The target is a DUF5615 domain-containing protein from Marinilabiliales, possibly a single domain of it: MKFLADENLEYSIISFLRERDIDVIAVRDILKGVPDAEIINYAFQNNLIIITSDKDFGELTFRLRKPNHGIVLMRIAEDIPEEKADLLCKSLQKLGDKVMNKFVVVEKNSIRVRSIF

The starting design is a 92-residue minibinder: SDEVKELAIEQLKEIVEDFMEENGVDPSDYELEYYVEIDEFDGEPQAVVSLRRPGEEIPVKIHVPFDEETGELDVESANVDEILHDFMVDDR

This is the structural model for those sequences.
């Protein structure tokens, strides 16, 4: 299972995930400067699950009905980057394959799940 | 209306309770909370069940859209049985 981290996800978080064997591709390495609609299409075409902190992917998914394989929206209200990255990583490890075809919001105190289908 | 919201919550509660009975899930294994909210991404109403096992810090909240006029849950497109299986059976 492979993830695509959008431009708004800090590289320190991406590095933290990669060190823990989470397979993450960074948008800034392959699609620098493209609109969110193109990012969601790229992820769909390449069987990637998006990790983002940009809530606009929720609108693209539910209101505009853009096809995708799953989205993990990070909304962790934490100022310490290492603790934010650790919580995201633990949430992804807990969820495993369950993120597929789901819109998942990871918050400091809850994980919210909505089916995309 | 409040009556429509109550109907949506009652349907979700029945679905969850029926699922637990059918799959041998002990209701005492969970702290369950039901409520309604408006989804921030598409503005649609959602019935929510919050699942917490004793000893867990973070609940998993399952969101299911419903028809604002009738209170009918969109069970098939929300794939509720799969999500319940993921978090009440496979997650144990």
């Amino acid at each position: 299972m492979k993830f695509l981290a959008d431009e708004n996800l800090e590289y320190s978080i991406i590095s933290f995930l990669r060190e823990r064997d989470i397979d993450v591709i960074a948008v800034r390495d392959i699609l620098k400067g493209v609109p969110d609609a193109e990012i969601i299409n790229y992820a769909f075409q390449n069987n990637l699950i998006i990790i983002t902190s940009d809530k606009d992917f929720g609108e693209l998914t539910f209101r505009l009905r853009k096809p995708n394989h799953g989205i993990v929206l990070m909304r962790i209200a934490e100022d310490i980057p290492e603790e934010k990255a650790d919580l995201l990583c633990k949430s992804l490890q807990k969820l495993g394959d369950k993120v597929m075809n789901k819109f998942v919001v990871v918050e400091k105190n809850s994980i919210r799940v909505r089916s995309i289908f | 209306s409040d009556e429509v919201k109550e109907l949506a919550i009652e349907q979700l509660k029945e679905i969850v309770e029926d699922f637990m009975e059918e799959n041998g899930v002990d209701p005492s294994d969970y702290e369950l909370e039901y409520y309604v909210e408006i989804d921030e991404f598409d503005g649609e109403p959602q019935a929510v069940v919050s699942l917490r096992r004793p000893g867990e810090e973070i609940p998993v909240k399952i969101h299911v859209p419903f028809d604002e006029e009738t209170g009918e849950l969109d069970v098939e497109s929300a794939n509720v049985d799969e999500i319940l299986h993921d978090f009440m059976v496979d997650d144990r």

The site centers on the target strand from Ser110 to Ser115, which pairs with the binder's third strand and presents Arg112 and Arg114 to acidic binder residues. Nearby, target Lys55, Gly58, Phe62, Leu73 and Phe103 form a largely nonpolar patch that receives a binder loop. Target Lys94, Leu95, Lys98 and Lys102 meet the binder's second helix and tail. All structures and binding changes described here are computational predictions, not experimental observations.

Round 1 applies E40G and F41H to the starting design, and the calculation strongly disfavors the pair. In this binder loop, Glu40 forms salt bridges with target Arg75 and Arg112, while Phe41 lies in the nonpolar patch. Glycine gives up those bridges, and the smaller, more polar histidine reaches only target Lys55 and Glu59. Neighboring binder Asp42 loses its contacts too, suggesting that the whole loop loosens.

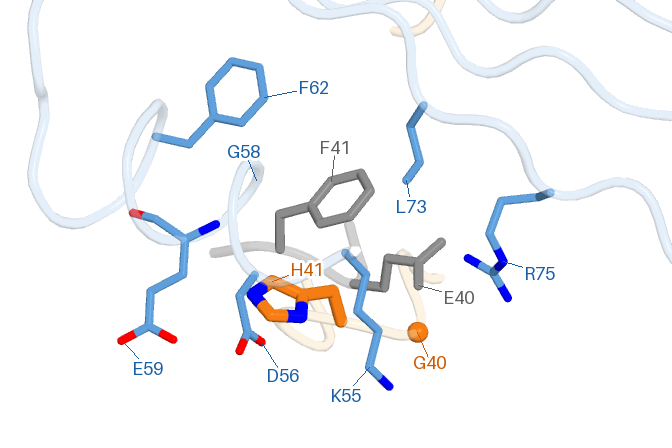
F41H and E40G near target Lys55, Glu59, Phe62 and Arg75, with old side chains in gray, new ones in orange and target residues in blue. These views use one predicted model apiece and draw its polar contacts as dashes; a bond that most other predictions lack is treated as absent in the text.

Round 2 tries K5E and P59S on the starting design, and the modelled interaction gets stronger, making this the current lead. Binder position 5, in the first helix, has no lasting target contact either way. In the third strand, Pro59 has a backbone hydrogen bond with target Ile111; serine keeps it and adds one with target Asn109. Serine has the backbone NH that proline lacks, so longer strand pairing is a plausible explanation, although the two mutations are not tested apart.

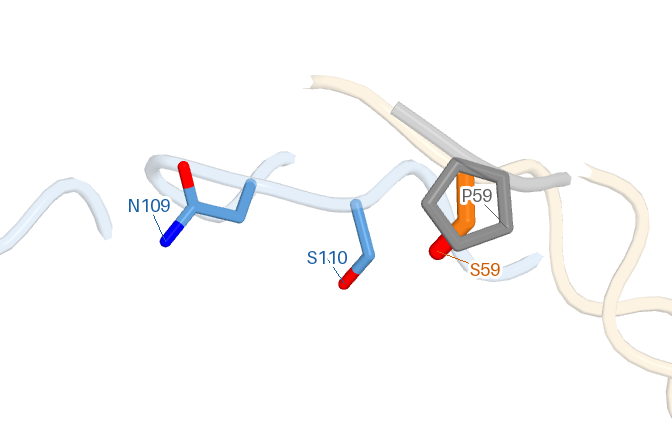
P59S beside target Asn109 and Ser110.

In round 3, D42Y and Q46L are predicted to destabilize the complex. Binder Tyr42 rests against target Phe62 and Arg63 and hydrogen-bonds to their backbone, but it cannot replace the aspartate's salt bridge to target Arg114. In the binder's second strand, Leu46 only grazes that arginine, which glutamine lay against, and binder Phe41 loses target Phe62. The new aromatic contacts apparently do not repay these losses.

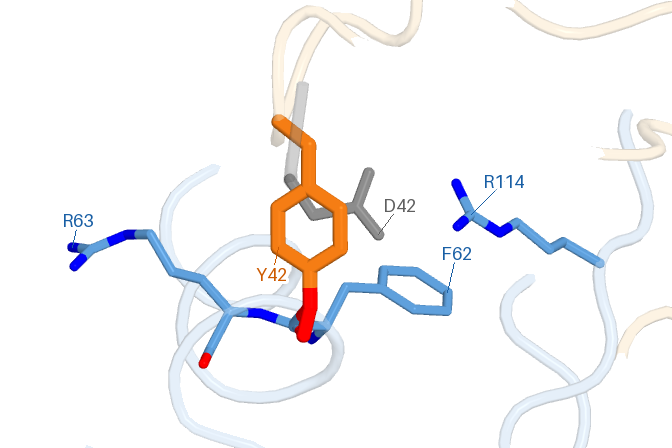
D42Y with target Phe62, Arg63 and Arg114.

Round 4 pairs D42Q with F87L, and the modelled interaction gets weaker. Binder Gln42 stays against target Phe62 but offers target Arg114 a neutral hydrogen bond in place of a salt bridge. In the binder's second helix, Phe87 covers target Leu95 and Val113, whereas the smaller leucine hardly reaches Leu95. The backbone bond between binder His63 and target Val113 also goes. Lost charge, lost bulk or both could be responsible.

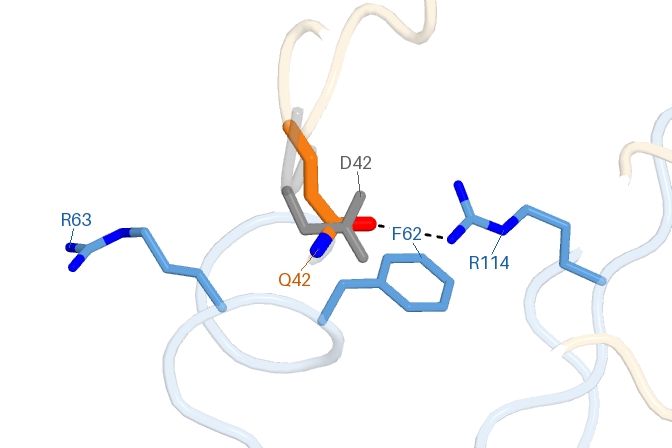
D42Q among target Phe62, Arg63 and Arg114.

Round 5 combines F41D, E57Q and D86Q, which the calculation disfavors. Binder Asp41 forms salt bridges with target Arg75 and Arg112, but retains only Phe103 from the target's nonpolar patch, and binder Glu40 loses its own bridge to Arg112. The glutamines keep much the same contacts as their predecessors, with target Asn109 and Lys98. The likeliest reading is that extra charge pairs are a poor exchange for a buried aromatic ring.

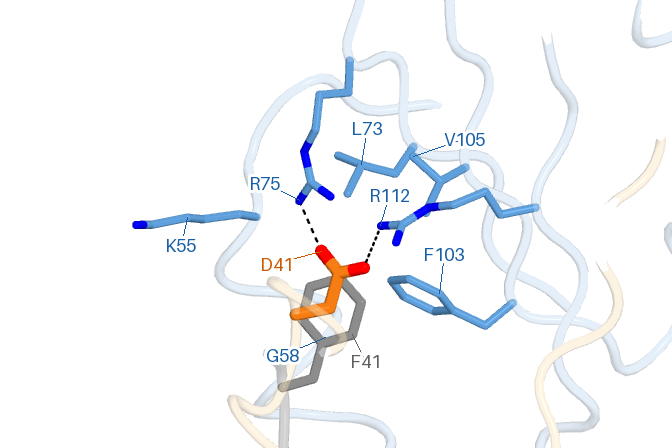
F41D with target Leu73, Arg75, Phe103 and Arg112.

In round 6, E57N and E82Q leave predicted binding about the same, and the current lead stays. Binder loop residue 57 remains at the fringe of target Asn109. In the second helix, Gln82 gives up the salt bridge to target Lys102, while binder Asp86 gains a backbone hydrogen bond to target Lys98. The bridge may be worth little, or its loss may be offset.

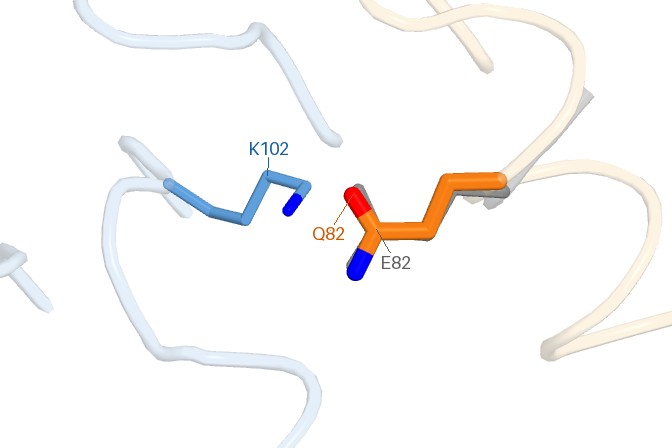
E82Q beside target Lys102.

Round 7 introduces I62S and F87L, and the modelled interaction gets much weaker. As in round 4, binder Leu87 falls short of the surface that phenylalanine covers, and binder His63 loses its backbone bond to target Val113. Binder residue 62 makes only marginal contact with that valine before or after, so its contacts do not explain the larger drop. Isoleucine may help support the binder's own strand.

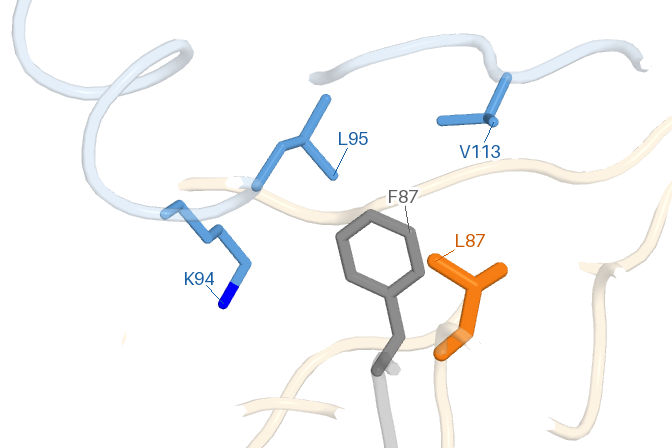
F87L near target Lys94, Leu95 and Val113.

Round 8 brings S59M, I83E and D86E, a set strongly disfavored by the calculation. Binder Met59 loses the backbone pairing with target Asn109 and Ile111. In the second helix, Ile83 sits against target Lys102 and Val113, but the charged Glu83 contacts target Arg112 instead, and binder Glu86 lets go of target Lys98. With both strand and helix disturbed, no single mutation can be blamed.

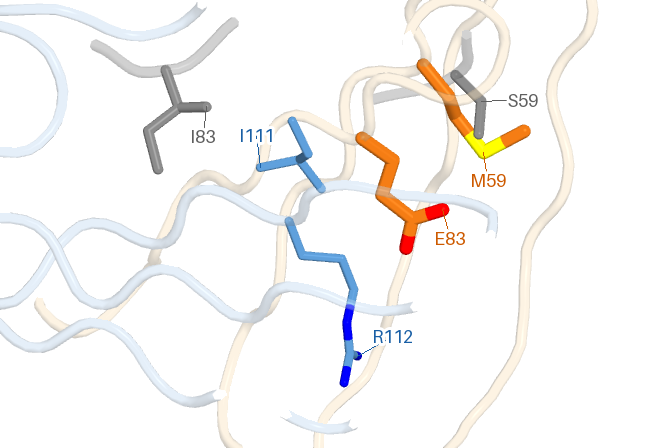
I83E and S59M near target Ile111 and Arg112, with the old binder laid onto the new pose.

In round 9, E40L, S77T and I83A are predicted to destabilize the complex. Binder Leu40 still touches target Arg75 but cannot form salt bridges, and nearby Asp42 loses target Phe62 and Arg114. Binder Ala83 appears too short to reach target Lys102 and Val113, while loop residue 77 stays peripheral. New contacts with target Lys90 evidently do not compensate.

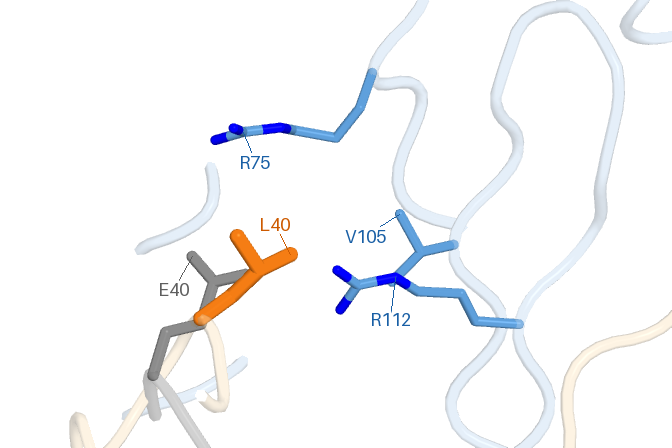
E40L with target Arg75, Val105 and Arg112.

Round 10 tests I58V and A78N; the modelled interaction is essentially unchanged, and neither is kept. Binder Val58 covers the same stretch as isoleucine, target Asn109 to Ile111, so this loop position seems to tolerate a smaller branched side chain. Binder Asn78 adds a backbone hydrogen bond to target Ser115 without evident benefit.

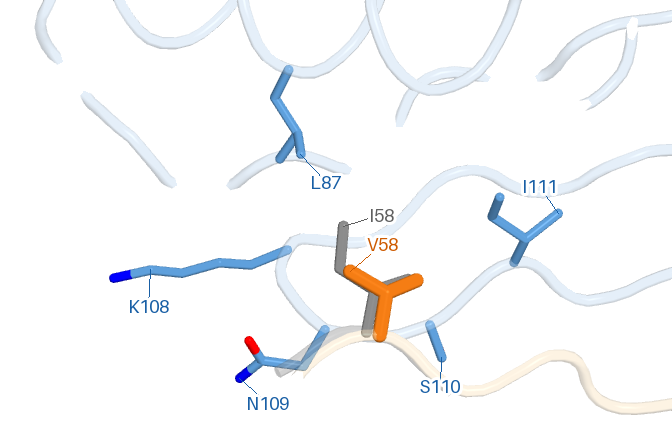
I58V alongside target Asn109, Ser110 and Ile111.

Round 11 makes the single mutation P65V, which is disfavored by the calculation. Both residues only brush target Arg114 from the binder's third strand, but with valine present, binder His63 no longer lies against that arginine. Proline's rigid backbone may help position this part of the strand.

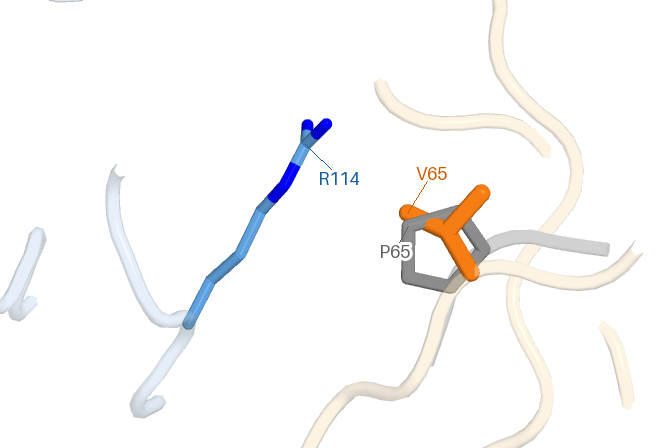
P65V near target Arg114.

In round 12, D39P is predicted to destabilize the complex greatly. Asp39, in the binder's first strand, forms a salt bridge with target Arg114. With proline, the binder adopts a different pose, leaving residue 39 loosely beside target Asn109 and Ser110. Proline removes both a charge and a backbone NH, so strand distortion may matter as much as the missing bridge.

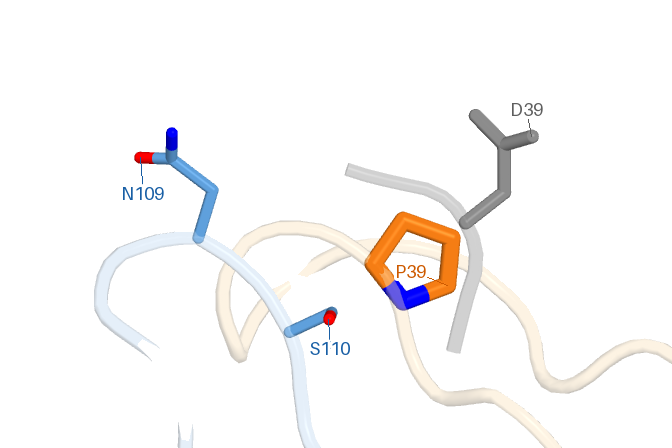
D39P near target Asn109 and Ser110, with the old binder superimposed on the new pose.

Round 13 tries H63L, which is favored by the calculation and joins the current lead. Like histidine, binder Leu63 lies against target Arg112 and Arg114 and pairs its backbone with target Val113. Elsewhere, binder Asp86 gains a backbone bond to target Lys98, while binder Glu40 loses its bridge to Arg112 and binder Lys61 now sits close to that like charge. These shifts do not clearly explain the gain; leucine may simply suit the aliphatic stems of the arginines better.

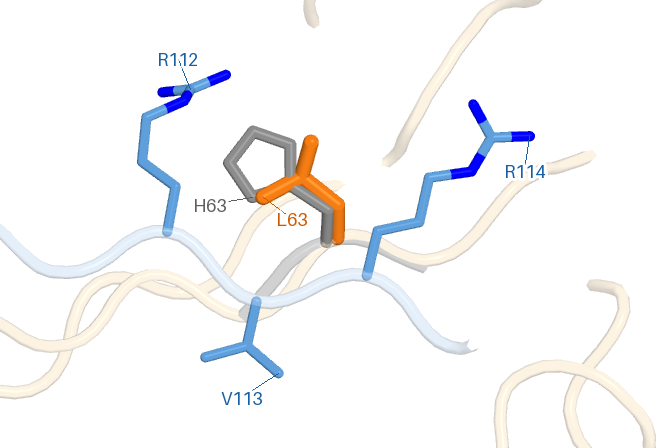
H63L with target Arg112, Val113 and Arg114.

In round 14, K61D makes no appreciable difference to predicted binding, so the current lead stands. Binder Asp61 preserves the third strand's backbone pairing and replaces the like-charge contact with a salt bridge to target Arg112, which also gains a hydrogen bond from binder Tyr35. The cost of desolvating these groups, or the loss of lysine's contact with target Ser110, may cancel the benefit.

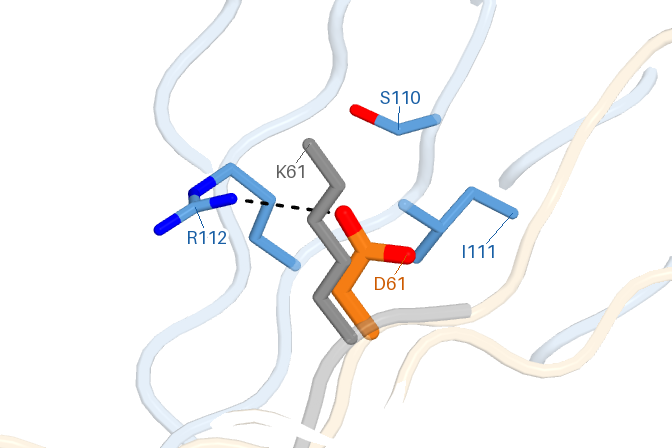
K61D beside target Ser110, Ile111 and Arg112.

Round 15 combines Q46L, K61D and I83M, and the set is predicted to stabilize the complex. All three pass into the current lead. Binder Asp61 and Tyr35 engage target Arg112 as in round 14, and binder Leu46 lies against target Arg114, which it only grazed in round 3. Binder Met83 keeps target Lys102 but leaves target Val113, which binder Leu63 now contacts more fully. Binder Asn79 also gains a hydrogen bond to target Ser115. Since K61D alone is neutral, the gain seems to need at least one of its companions.

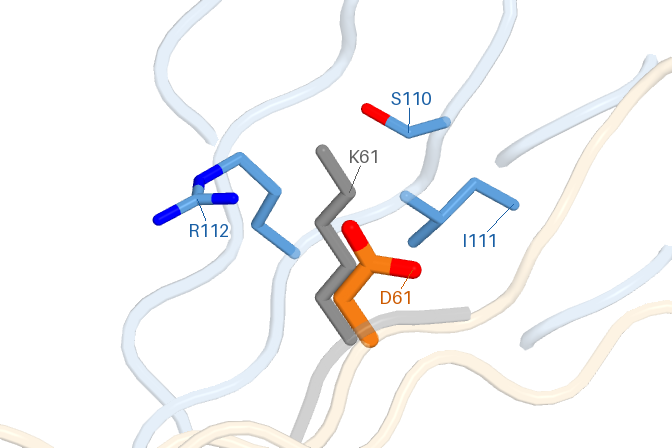
K61D with target Ser110, Ile111 and Arg112.

With D39N, D61G and L63H in round 16, the modelled interaction gets far weaker. Binder Asn39 loses the salt bridge to target Arg114, and binder Gly61 loses both the bridge and the side-chain contact with target Arg112. His63 reverses the mutation favored in round 13. Backbone pairing survives at binder positions 61 and 63, which suggests that it is not enough without suitable side chains.

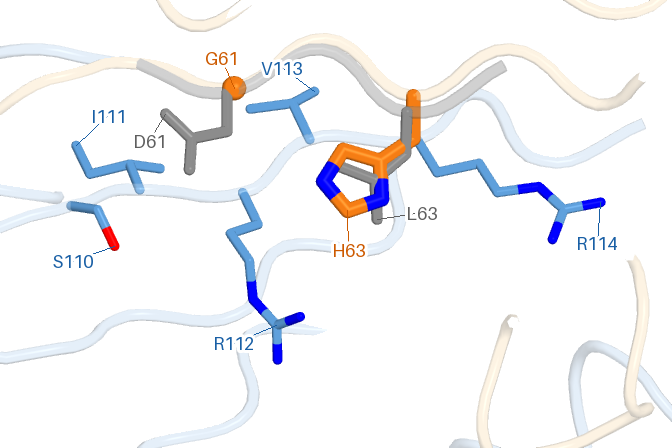
D61G and L63H along target Ser110 to Arg114.

Round 17 tests D39N, E57H and L63Y, and the calculation strongly disfavors them. Binder His57 and Tyr63 add hydrogen bonds to target Asn109 and Arg112, respectively. However, target Arg114 loses its salt bridges from binder positions 39 and 42, and Arg112 loses its bonds to binder Asp61 and Tyr35. The bulky new tyrosine may crowd this network, though D39N, shared with round 16, is also a suspect.

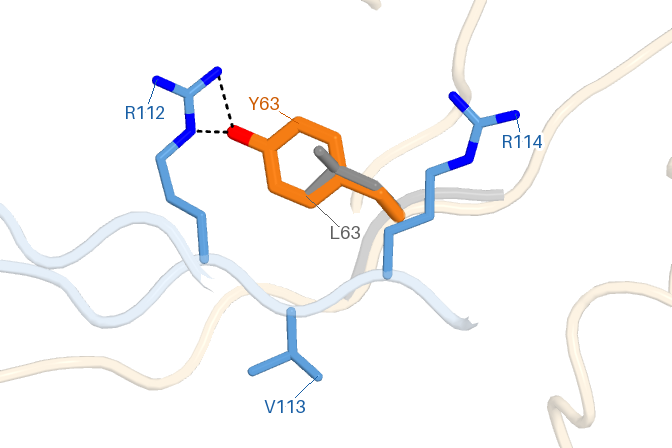
L63Y against target Arg112, Val113 and Arg114.

In round 18, E40R, E56D and D86L are predicted to destabilize the complex. Binder Arg40 reverses the charge that paired with target Arg75 and finds no lasting partner. In another binder loop, Asp56 keeps its charge but appears too short to bridge to target Lys94. Binder Leu86 still lies against target Lys98, though the backbone hydrogen bond is gone. Any of these losses could contribute.

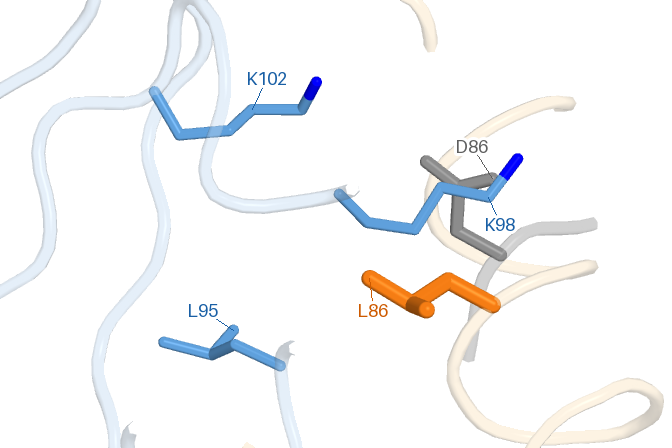
D86L near target Leu95, Lys98 and Lys102.

The best design overall is the lead from round 15, which carries K5E, Q46L, P59S, K61D, H63L and I83M and is strongly favored by the calculation over the start: SDEVEELAIEQLKEIVEDFMEENGVDPSDYELEYYVEIDEFDGEPLAVVSLRRPGEEISVDILVPFDEETGELDVESANVDEMLHDFMVDDR

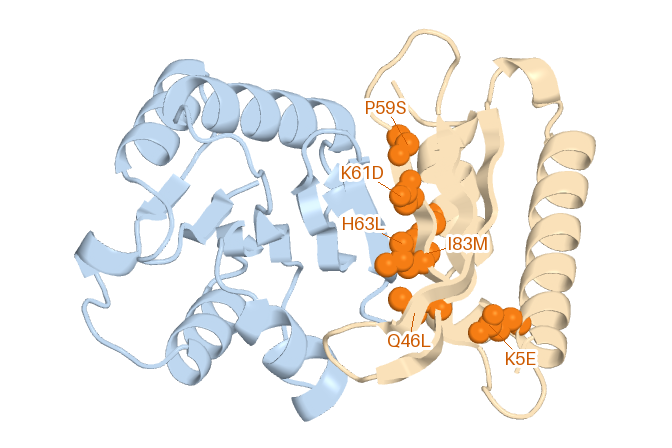
The whole final complex, with the target in pale blue, the binder in pale orange and side chains that differ from the start as orange spheres.

The predictions favor a binder that pairs its backbone with target Asn109, Ile111 and Val113 through positions 59, 61 and 63, with serine at 59, leucine at 63 and proline retained at 65. They favor surrounding target Arg112 and Arg114 with acids for their charged tips (binder Glu37, Asp39, Asp42 and, optionally, Asp61) and nonpolar side chains for their stems. On the flanks, the preferred designs keep binder Phe41 in the nonpolar patch, Phe87 against target Leu95 and Val113, and a sizeable hydrophobic residue at 83. They also keep glutamates at 40 and 56 to reach target Arg75 and Lys94.

The calculations argue against proline at binder position 39, removing the acids at 39, 40 or 42, and putting small or polar residues at 41, 83 or 87, although most of that evidence comes from combined mutations. An added hydrogen bond or salt bridge is not by itself a sign of better predicted binding, especially when it displaces an aromatic anchor or an existing contact with the target's arginines.